The target is a bacterial PD(D/E)XK endonuclease domain-containing protein.

Target sequence: MGASSTLSTLHIGAAGELLTQYKLLKMGFDSARLTTDSGVDLVVYAPGATRATTVQVKTKYTPTPAGGTGRLSLGFTFPHDLRAETLVLVDLSSDRVWLMTRDEALALAQQHRQDGSRHLYWYVGSDVQGARSADDLEPYALELRAVPIFGGRQTSP

Starting minibinder sequence: QKKIKKVIKRIEKLIKAIKKAQDDDNFDKVLDFLIDIIEFAKGLKDPEGNEIEKFLKGLFKYLQNNADPSSASEVIKMLKDFIKKYS

A model of the two together, with the target as the first chain:
């Protein structure tokens, strides 16, 4: 059927969190979903670790036209005072999951809105020189980033 | 020339879009529209088109990194001054 305009934001968010947990399990990481809306969606720890890393997950069902009418893009908004240590971005249409630290997310955010939010923005399928594209997200793939970010939080023996 | 007038008309529409973005506190449409104009200028494949393309790319880079009402007002002034060169 067509794009789900009837799929709730709660279902979309939950799907992104579950997809993230699914991929983490395939890499041997444990995670738990938090029951409250506190700015942290998941806690994740590496195999054998006793300390968890906090995660906020931002999910899009599919790329959407920029500003409602423009080129297809993935846009994600998060608060400048992000409570979680890390940010996960999800595109459900492609089952792609990206992971970055709070500092990386803050440095990459292009729009600094007056309400204190930050906006991350990539064009999808566009070859527009000078504009950021979803290909620029490939180095942030969860499969590449999980070990250095979550595994590096263990204390070496 | 006539091709340049088409670019200038698009820049005039861009100025209106930037003013609306200042009110809406959302610059996604402006950034996307600016890309459209850059590509149109590139497609002219002449020295004037290349000059306009370079100018607009600089504004895109600036606004992409400084999308707030004060910076947008500066961009509007630069666009208006640029249009005067071709009127």
């Amino acid at each position: 059927m067509g794009a789900s305009s009837t799929l709730s934001t709660l279902h979309i968010g939950a799907a992104g969190e579950l997809l993230t947990q699914y991929k983490l399990l395939k890499m041997g990481f444990d995670s738990a979903r938090l029951t409250t809306d506190s700015g942290v969606d998941l806690v994740v720890y590496a195999p054998g670790a006793t300390r968890a890393t906090t995660v906020q997950v931002k999910t899009k069902y599919t790329p959407t036209p920029a500003g409602g009418t423009g080129r297809l893009s993935l846009g994600f908004t998060f608060p400048h005072d992000l409570r979680a240590e890390t940010l996960v971005l999800v595109d459900l249409s492609s089952d792609r999951v990206w992971l970055m630290t709070r500092d990386e997310a803050l440095a990459l955010a292009q729009q600094h809105r007056q309400d204190g939010s930050r906006h991350l923005y990539w064009y999808v399928g566009s070859d527009v020189q000078g504009a950021r594209s979803a290909d620029d997200l490939e180095p942030y793939a969860l499969e590449l980033r999980a070990v250095p970010i979550f595994g590096g939080r263990q204390t070496s023996p | 020339q006539k091709k340049i007038k088409k670019v200038i008309k698009r820049i005039e529409k861009l100025i209106k879009a930037i003013k609306k973005a200042q009110d809406d506190d959302n610059f996604d449409k402006v950034l996307d529209f600016l890309i459209d104009i850059i590509e149109f200028a590139k497609g002219l494949k002449d020295p004037e088109g290349n000059e306009i393309e370079k100018f607009l790319k600089g504004l895109f880079k600036y606004l992409q990194n400084n999308a707030d009402p004060s910076s947008a007002s500066e961009v509007i002034k630069m666009l208006k001054d640029f249009i005067k060169k071709y009127s």

All structures and binding changes here come from a model's predictions for each variant, not from measurements.

Q: Compared with the starting design, does D28N+K29E+N65D improve binding?

A: No, predicted binding declines. The mutations neutralize a loop acid in the binder, reverse a charge on helix 2 and add an acid to helix 3. Neither design has a reliable placement on the target, so contacts cannot explain the result. The starting design stays.

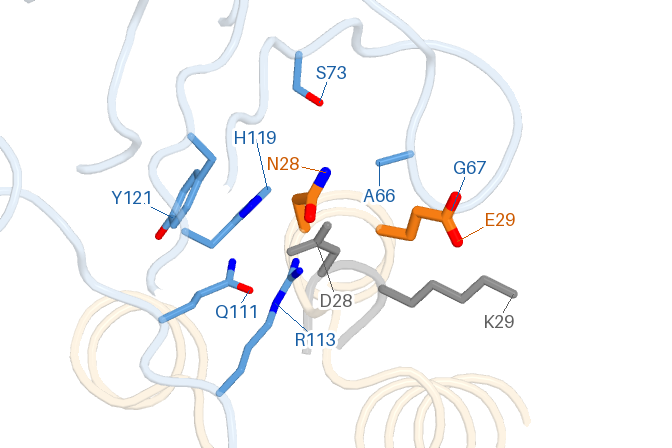
D28N+K29E near target Q111, R113 and Y121, with old side chains gray, new ones orange and target residues blue. Dashes in these pictures mark polar contacts in a single prediction; only those that persist from model to model count as bonds in the text.

Q: Does D32L reduce the binder's affinity for the target?

A: Yes, computed affinity decreases. An acid on helix 2 becomes hydrophobic, but the binder's position remains too uncertain to show why that matters. D32 is retained.

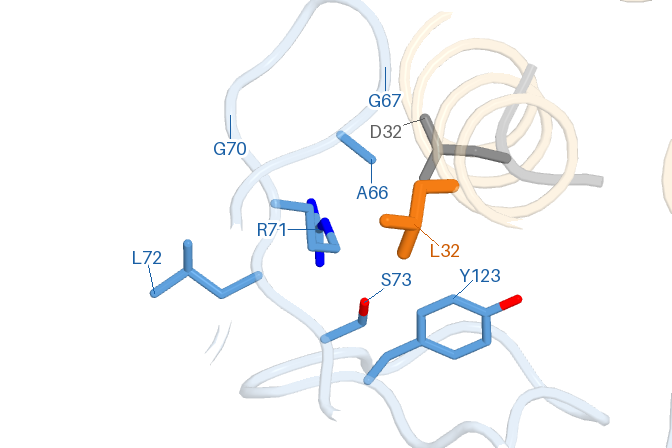
D32L beside target G70, R71 and Y123.

Q: What consequence does K29I+I35E have for binding?

A: Binding is predicted to weaken. Helix 2 trades a charged side chain for a hydrophobic one at 29 and does the reverse at 35. There is still no dependable complex to interpret, and the pair is dropped.

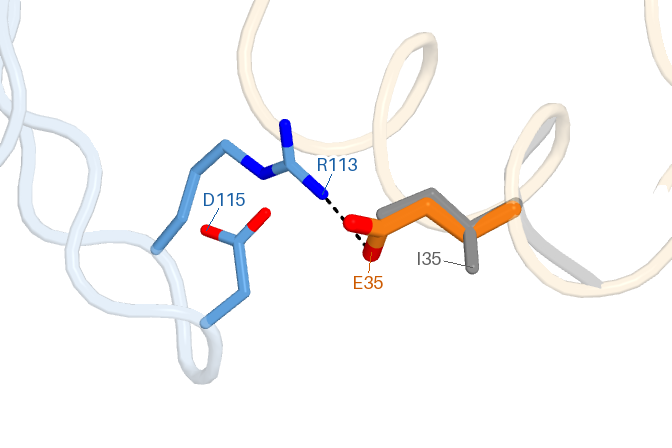
I35E near target R113 and D115, with the old binder laid onto the new pose.

Q: Does the D28R+D36E version bind better than the best design so far?

A: No, modelled binding declines. The loop charge at 28 is reversed and an acid on helix 2 lengthened, but with the docking unresolved, the cause is unclear. Neither mutation is kept.

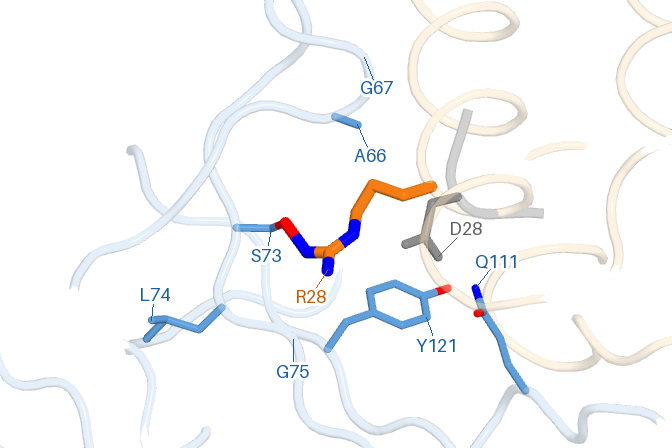
D28R near target S73, Q111 and Y121.

Q: Does A67Q lower affinity?

A: No, predicted affinity increases, and the binder now takes a well-defined position. In the loop after helix 3, Q67 rests against target Q110, Q111 and Y121, hydrogen bonds to Q111 and Y121, and pairs backbone to backbone with Q110. Its amide offers bonds that alanine's methyl group cannot, which probably anchors the loop to these target strands. A67Q is carried forward.

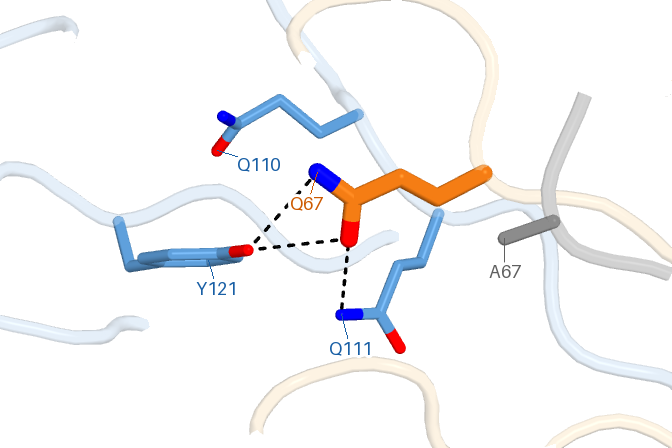
A67Q with target Q110, Q111 and Y121.

Q: What effect does F27M have on binding?

A: Essentially none is predicted. Either loop residue bonds to target Q111 through its backbone, and methionine also leans against it. Binder D25 gains hydrogen bonds to target R113 and D115 but nears the latter's like charge, while binder Q64 and N65 lose bonds to target Q110 and R132, respectively. These shifts may cancel out. F27 stays.

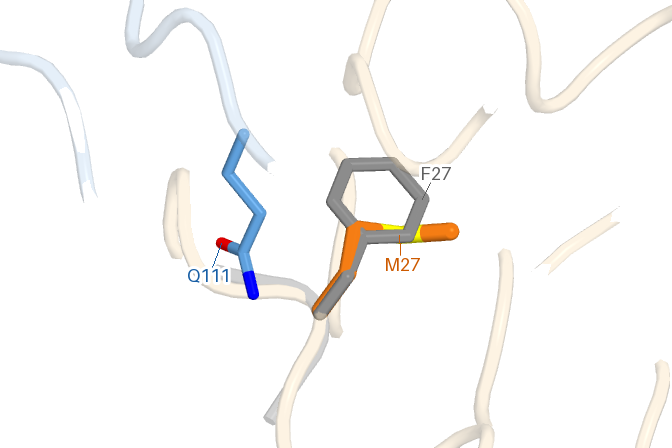
F27M beside target Q111.

Q: Against the best design so far, does D32E improve binding?

A: No, predicted binding declines sharply. From helix 2, D32 sits against target G70 and R71, forms a salt bridge with R71 and hydrogen bonds to its backbone. Glutamate keeps the charge, yet the binder can no longer be placed reliably, suggesting that the site needs aspartate's shorter reach. The mutation is discarded.

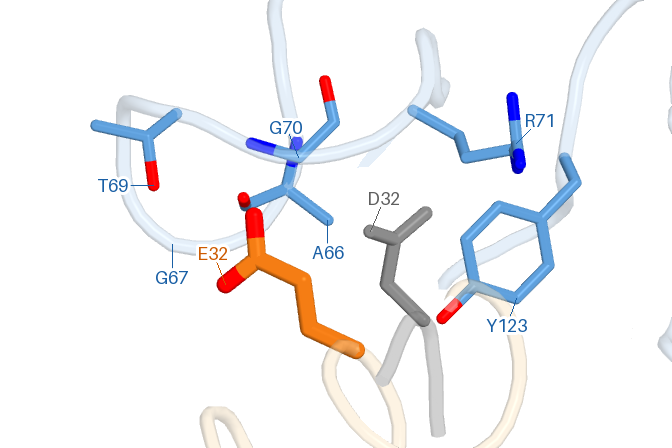
D32E among target G70, R71 and Y123.

Q: Does Q64I reduce affinity?

A: Yes, computed affinity falls steeply. On helix 3, Q64 hydrogen bonds to the backbone of target G130 and R132 and lies against A131. Isoleucine's side chain cannot make those bonds, which may be why the complex becomes uncertain. Q64I is not kept.

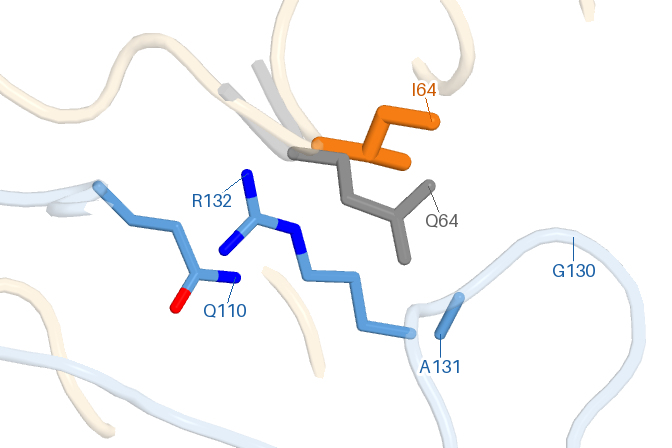
Q64I near target Q110, G130, A131 and R132.

Q: What does F27L do to binding?

A: Binding becomes much weaker in the prediction, and the binder loses its defined position. F27 bonds to target Q111 through its backbone, so the contacts do not explain why methionine is tolerated and leucine is not. F27 remains.

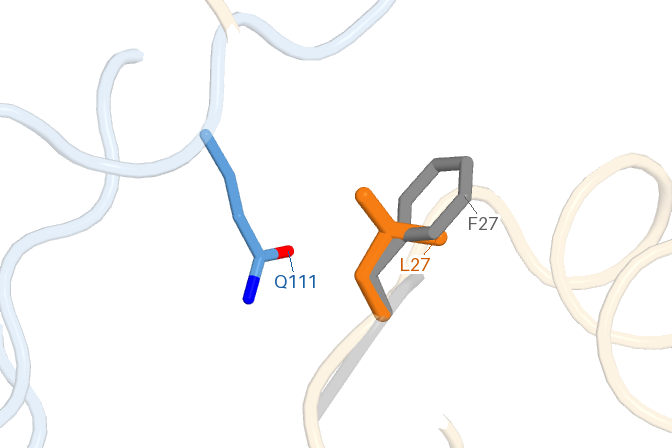
F27L beside target Q111.

Q: Is D32Q+Q67M an improvement on the best design so far?

A: No, modelled binding declines greatly, with no trustworthy placement. Binder position 32 loses the charge that pairs with target R71, and position 67 loses the amide that bonds to target Q111 and Y121. Either loss could be responsible, and both mutations are dropped.

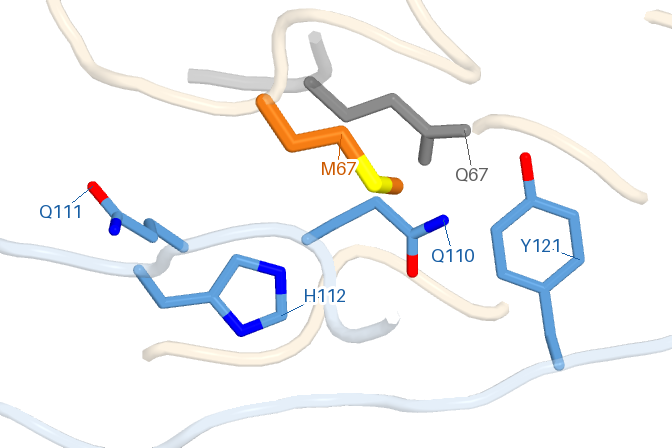
Q67M with target Q110, Q111 and Y121.

Q: Does Q64N+N66K+S71T reduce affinity?

A: No, predicted affinity rises greatly. The shorter N64 keeps its backbone bond to target Q110 but here lacks glutamine's contacts with target G130, A131 and R132. In the adjoining loop, K66 just grazes target Q110, while position 71 on helix 4 has no lasting contact before or after. Elsewhere, binder D28 settles against target Y121. These contacts do not readily explain so large a gain, and no single mutation can be credited. All three are carried forward.

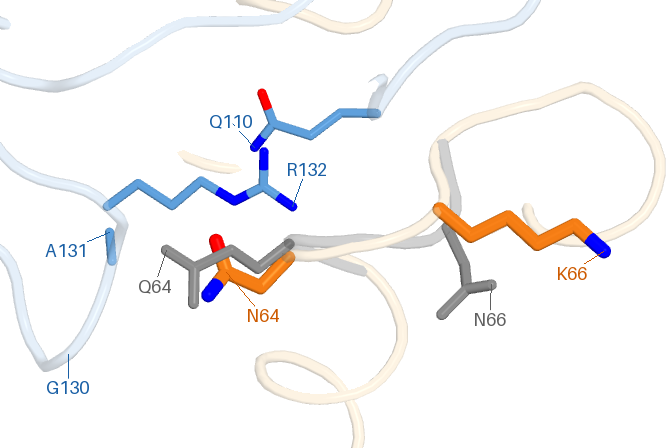
Q64N+N66K near target Q110, G130, A131 and R132.

Q: What consequence does K29N+F60Y+N65H have for binding?

A: Computed binding becomes much weaker, and the binder docks differently. Its position 29 trades a hydrogen bond to target T69 for contact with G67. On helix 3, F60 lies along target Q129, G130 and A131, whereas Y60 bonds to target Q111. Binder N65 bonds to target R132, whereas H65 only brushes target Q114. The new arrangement presumably fits less well, and the set is dropped.

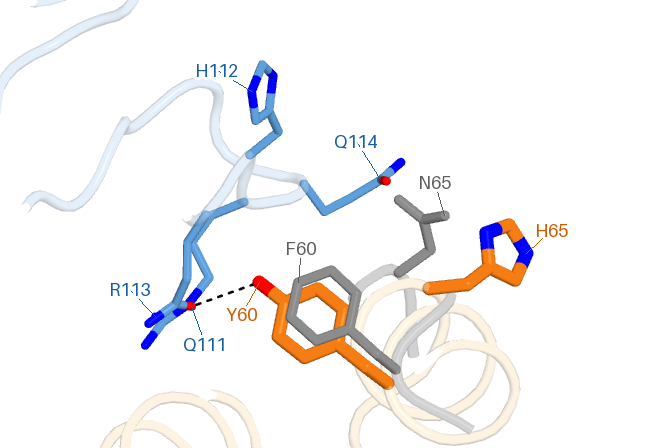
F60Y+N65H near target Q111, R113 and Q114, with the old binder laid onto the new pose.

Q: Compared with the best design so far, does K57R+N65F bind better?

A: No, predicted binding is far weaker. On helix 3, either residue at 57 only skims target Q129, while F65 gives up the hydrogen bond to target R132 for faint contact with A109 and Q110. Binder I35 and I38 also lose contact with target Q129, and binder D28 with target Y121, so the cost may be spread across the interface. Neither mutation is kept.

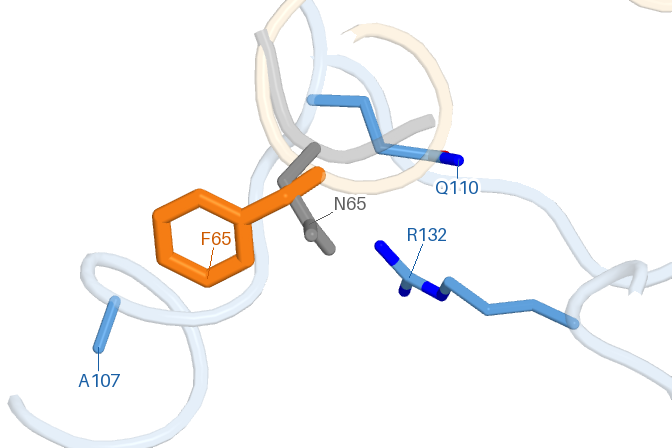
N65F near target A107, Q110 and R132.

Q: Does F60V+F82L lower affinity?

A: No, modelled affinity increases. The smaller V60 still meets target G130 and A131 but no longer Q129, and position 82 on helix 4 stays out of regular contact. Binder K29, L31 and I35 gain contacts with target G67, Y123 and V128, respectively, though binder D28 leaves target Y121. Less bulk may let helix 2 sit more snugly, but the mutations are not tested separately. Both are carried forward.

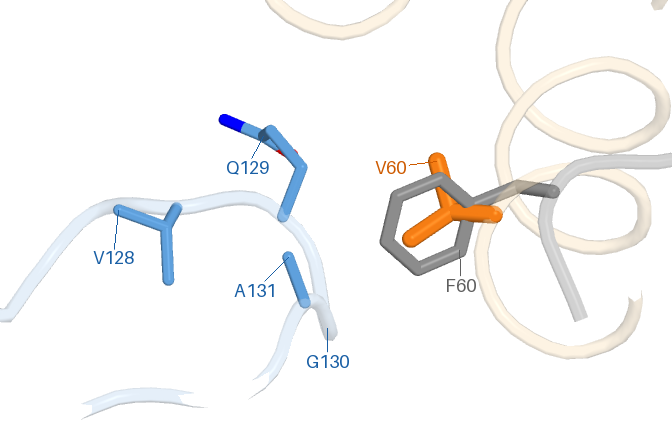
F60V beside target V128, Q129, G130 and A131.

Q: How does D28M+N65K affect binding?

A: Binding is expected to weaken. Binder D28 hydrogen bonds to target Q111 and H119 and forms a salt bridge with R113. Methionine instead nestles against target A66, Y121 and Y123. Binder position 65 loses its already faint contacts, and binder Q67 loses its bond to target Q111. The added hydrophobic contact apparently does not repay the polar losses, and the pair is discarded.

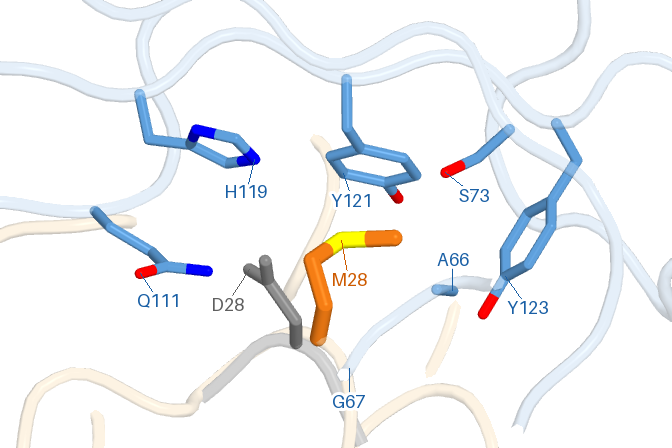
D28M among target A66, Q111, H119, Y121 and Y123.

Q: Does L31D improve binding over the best design so far?

A: No, predicted binding declines sharply, and the docking becomes uncertain. On helix 2, L31 lies against target Y123. A short, charged side chain is probably a poor substitute for leucine next to that aromatic ring. L31 stays.

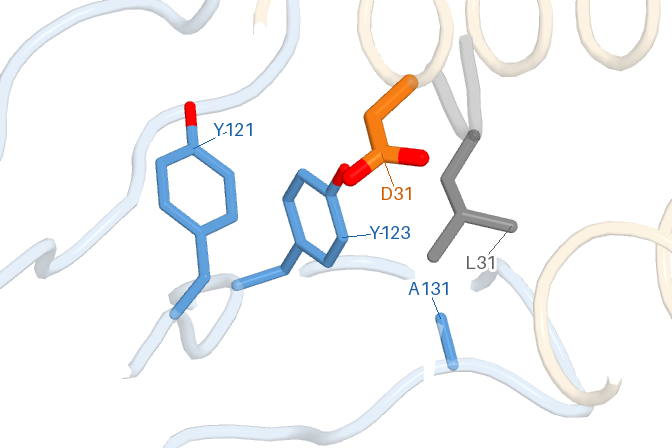
L31D near target Y121, Y123 and A131.

Q: Does D28M+K29S+L31D reduce affinity?

A: Yes, computed affinity drops greatly. Here D31 does touch and hydrogen bond to target Y121 and Y123. However, M28 lacks aspartate's bonds to target Q111, R113 and H119, S29 loses contact with target G67, and binder N64 loses links to target Q110 and A131. The new bonds seem unable to offset these losses, and none of the mutations is kept.

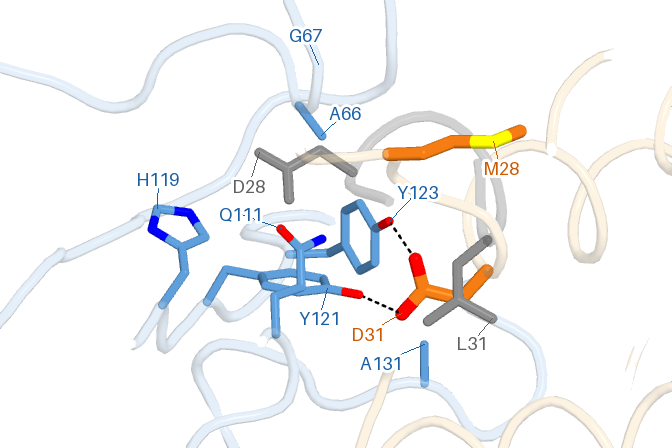
D28M+L31D among target Q111, H119, Y121 and Y123.

Q: What consequence does I35A have for binding?

A: Predicted binding becomes much weaker, leaving no dependable placement. From helix 2, I35 fits among target R71, Y123, V128 and Q129. Alanine is likely too small to fill that space, so I35 is retained.

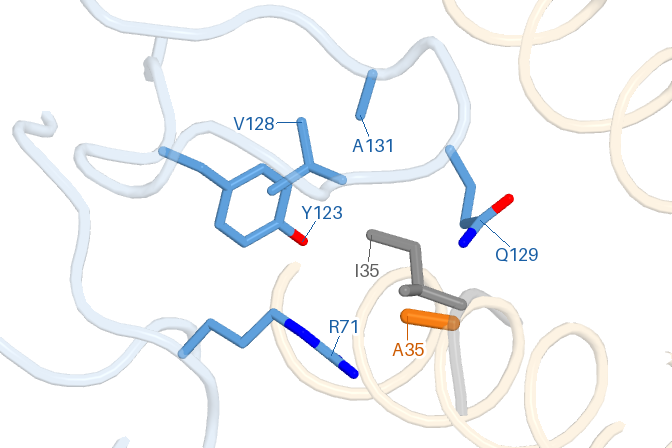
I35A near target R71, Y123, V128 and Q129, with the variant laid onto the earlier design's pose.

The best design overall carries F60V+Q64N+N66K+A67Q+S71T+F82L. It has a confidently modelled interface and is predicted to bind far better than the start.

Final sequence: QKKIKKVIKRIEKLIKAIKKAQDDDNFDKVLDFLIDIIEFAKGLKDPEGNEIEKFLKGLVKYLNNKQDPSTASEVIKMLKDLIKKYS

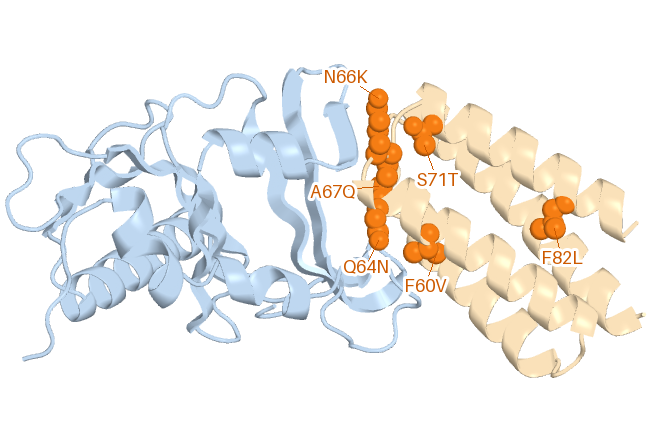
The whole final complex, with the target pale blue, the binder pale orange and side chains that differ from the start as orange spheres.

Q: What does this target want from a binder?

A: The predictions favor polar anchors around a hydrophobic patch. The clearest anchor is glutamine at binder position 67, which bonds to target Q110, Q111 and Y121 and improves predicted binding by itself. Aspartate is favored at 32, facing target R71, which also pairs with binder D36 and E39. Aspartate at 28 suits target Q111, R113 and H119, though it is only ever mutated alongside other residues. At 64 the predictions favor an amide, and in the final design N64 reaches the backbone of target G130 and R132, as glutamine does earlier.

The favored patch has leucine at 31 against target Y123 and isoleucine at 35 between target R71, Y123, V128 and Q129. Valine at 60 covers target G130 and A131, although its benefit cannot be separated from that of F82L. At 27, phenylalanine and methionine fare about equally.

The predictions disfavor lengthening the acid at 32 or removing its charge, putting aspartate at 31, shrinking 35, and placing isoleucine at 64 or leucine at 27. Even a swap that preserves charge or hydrophobicity can carry a large predicted cost, so side-chain length and shape appear to matter along with chemistry.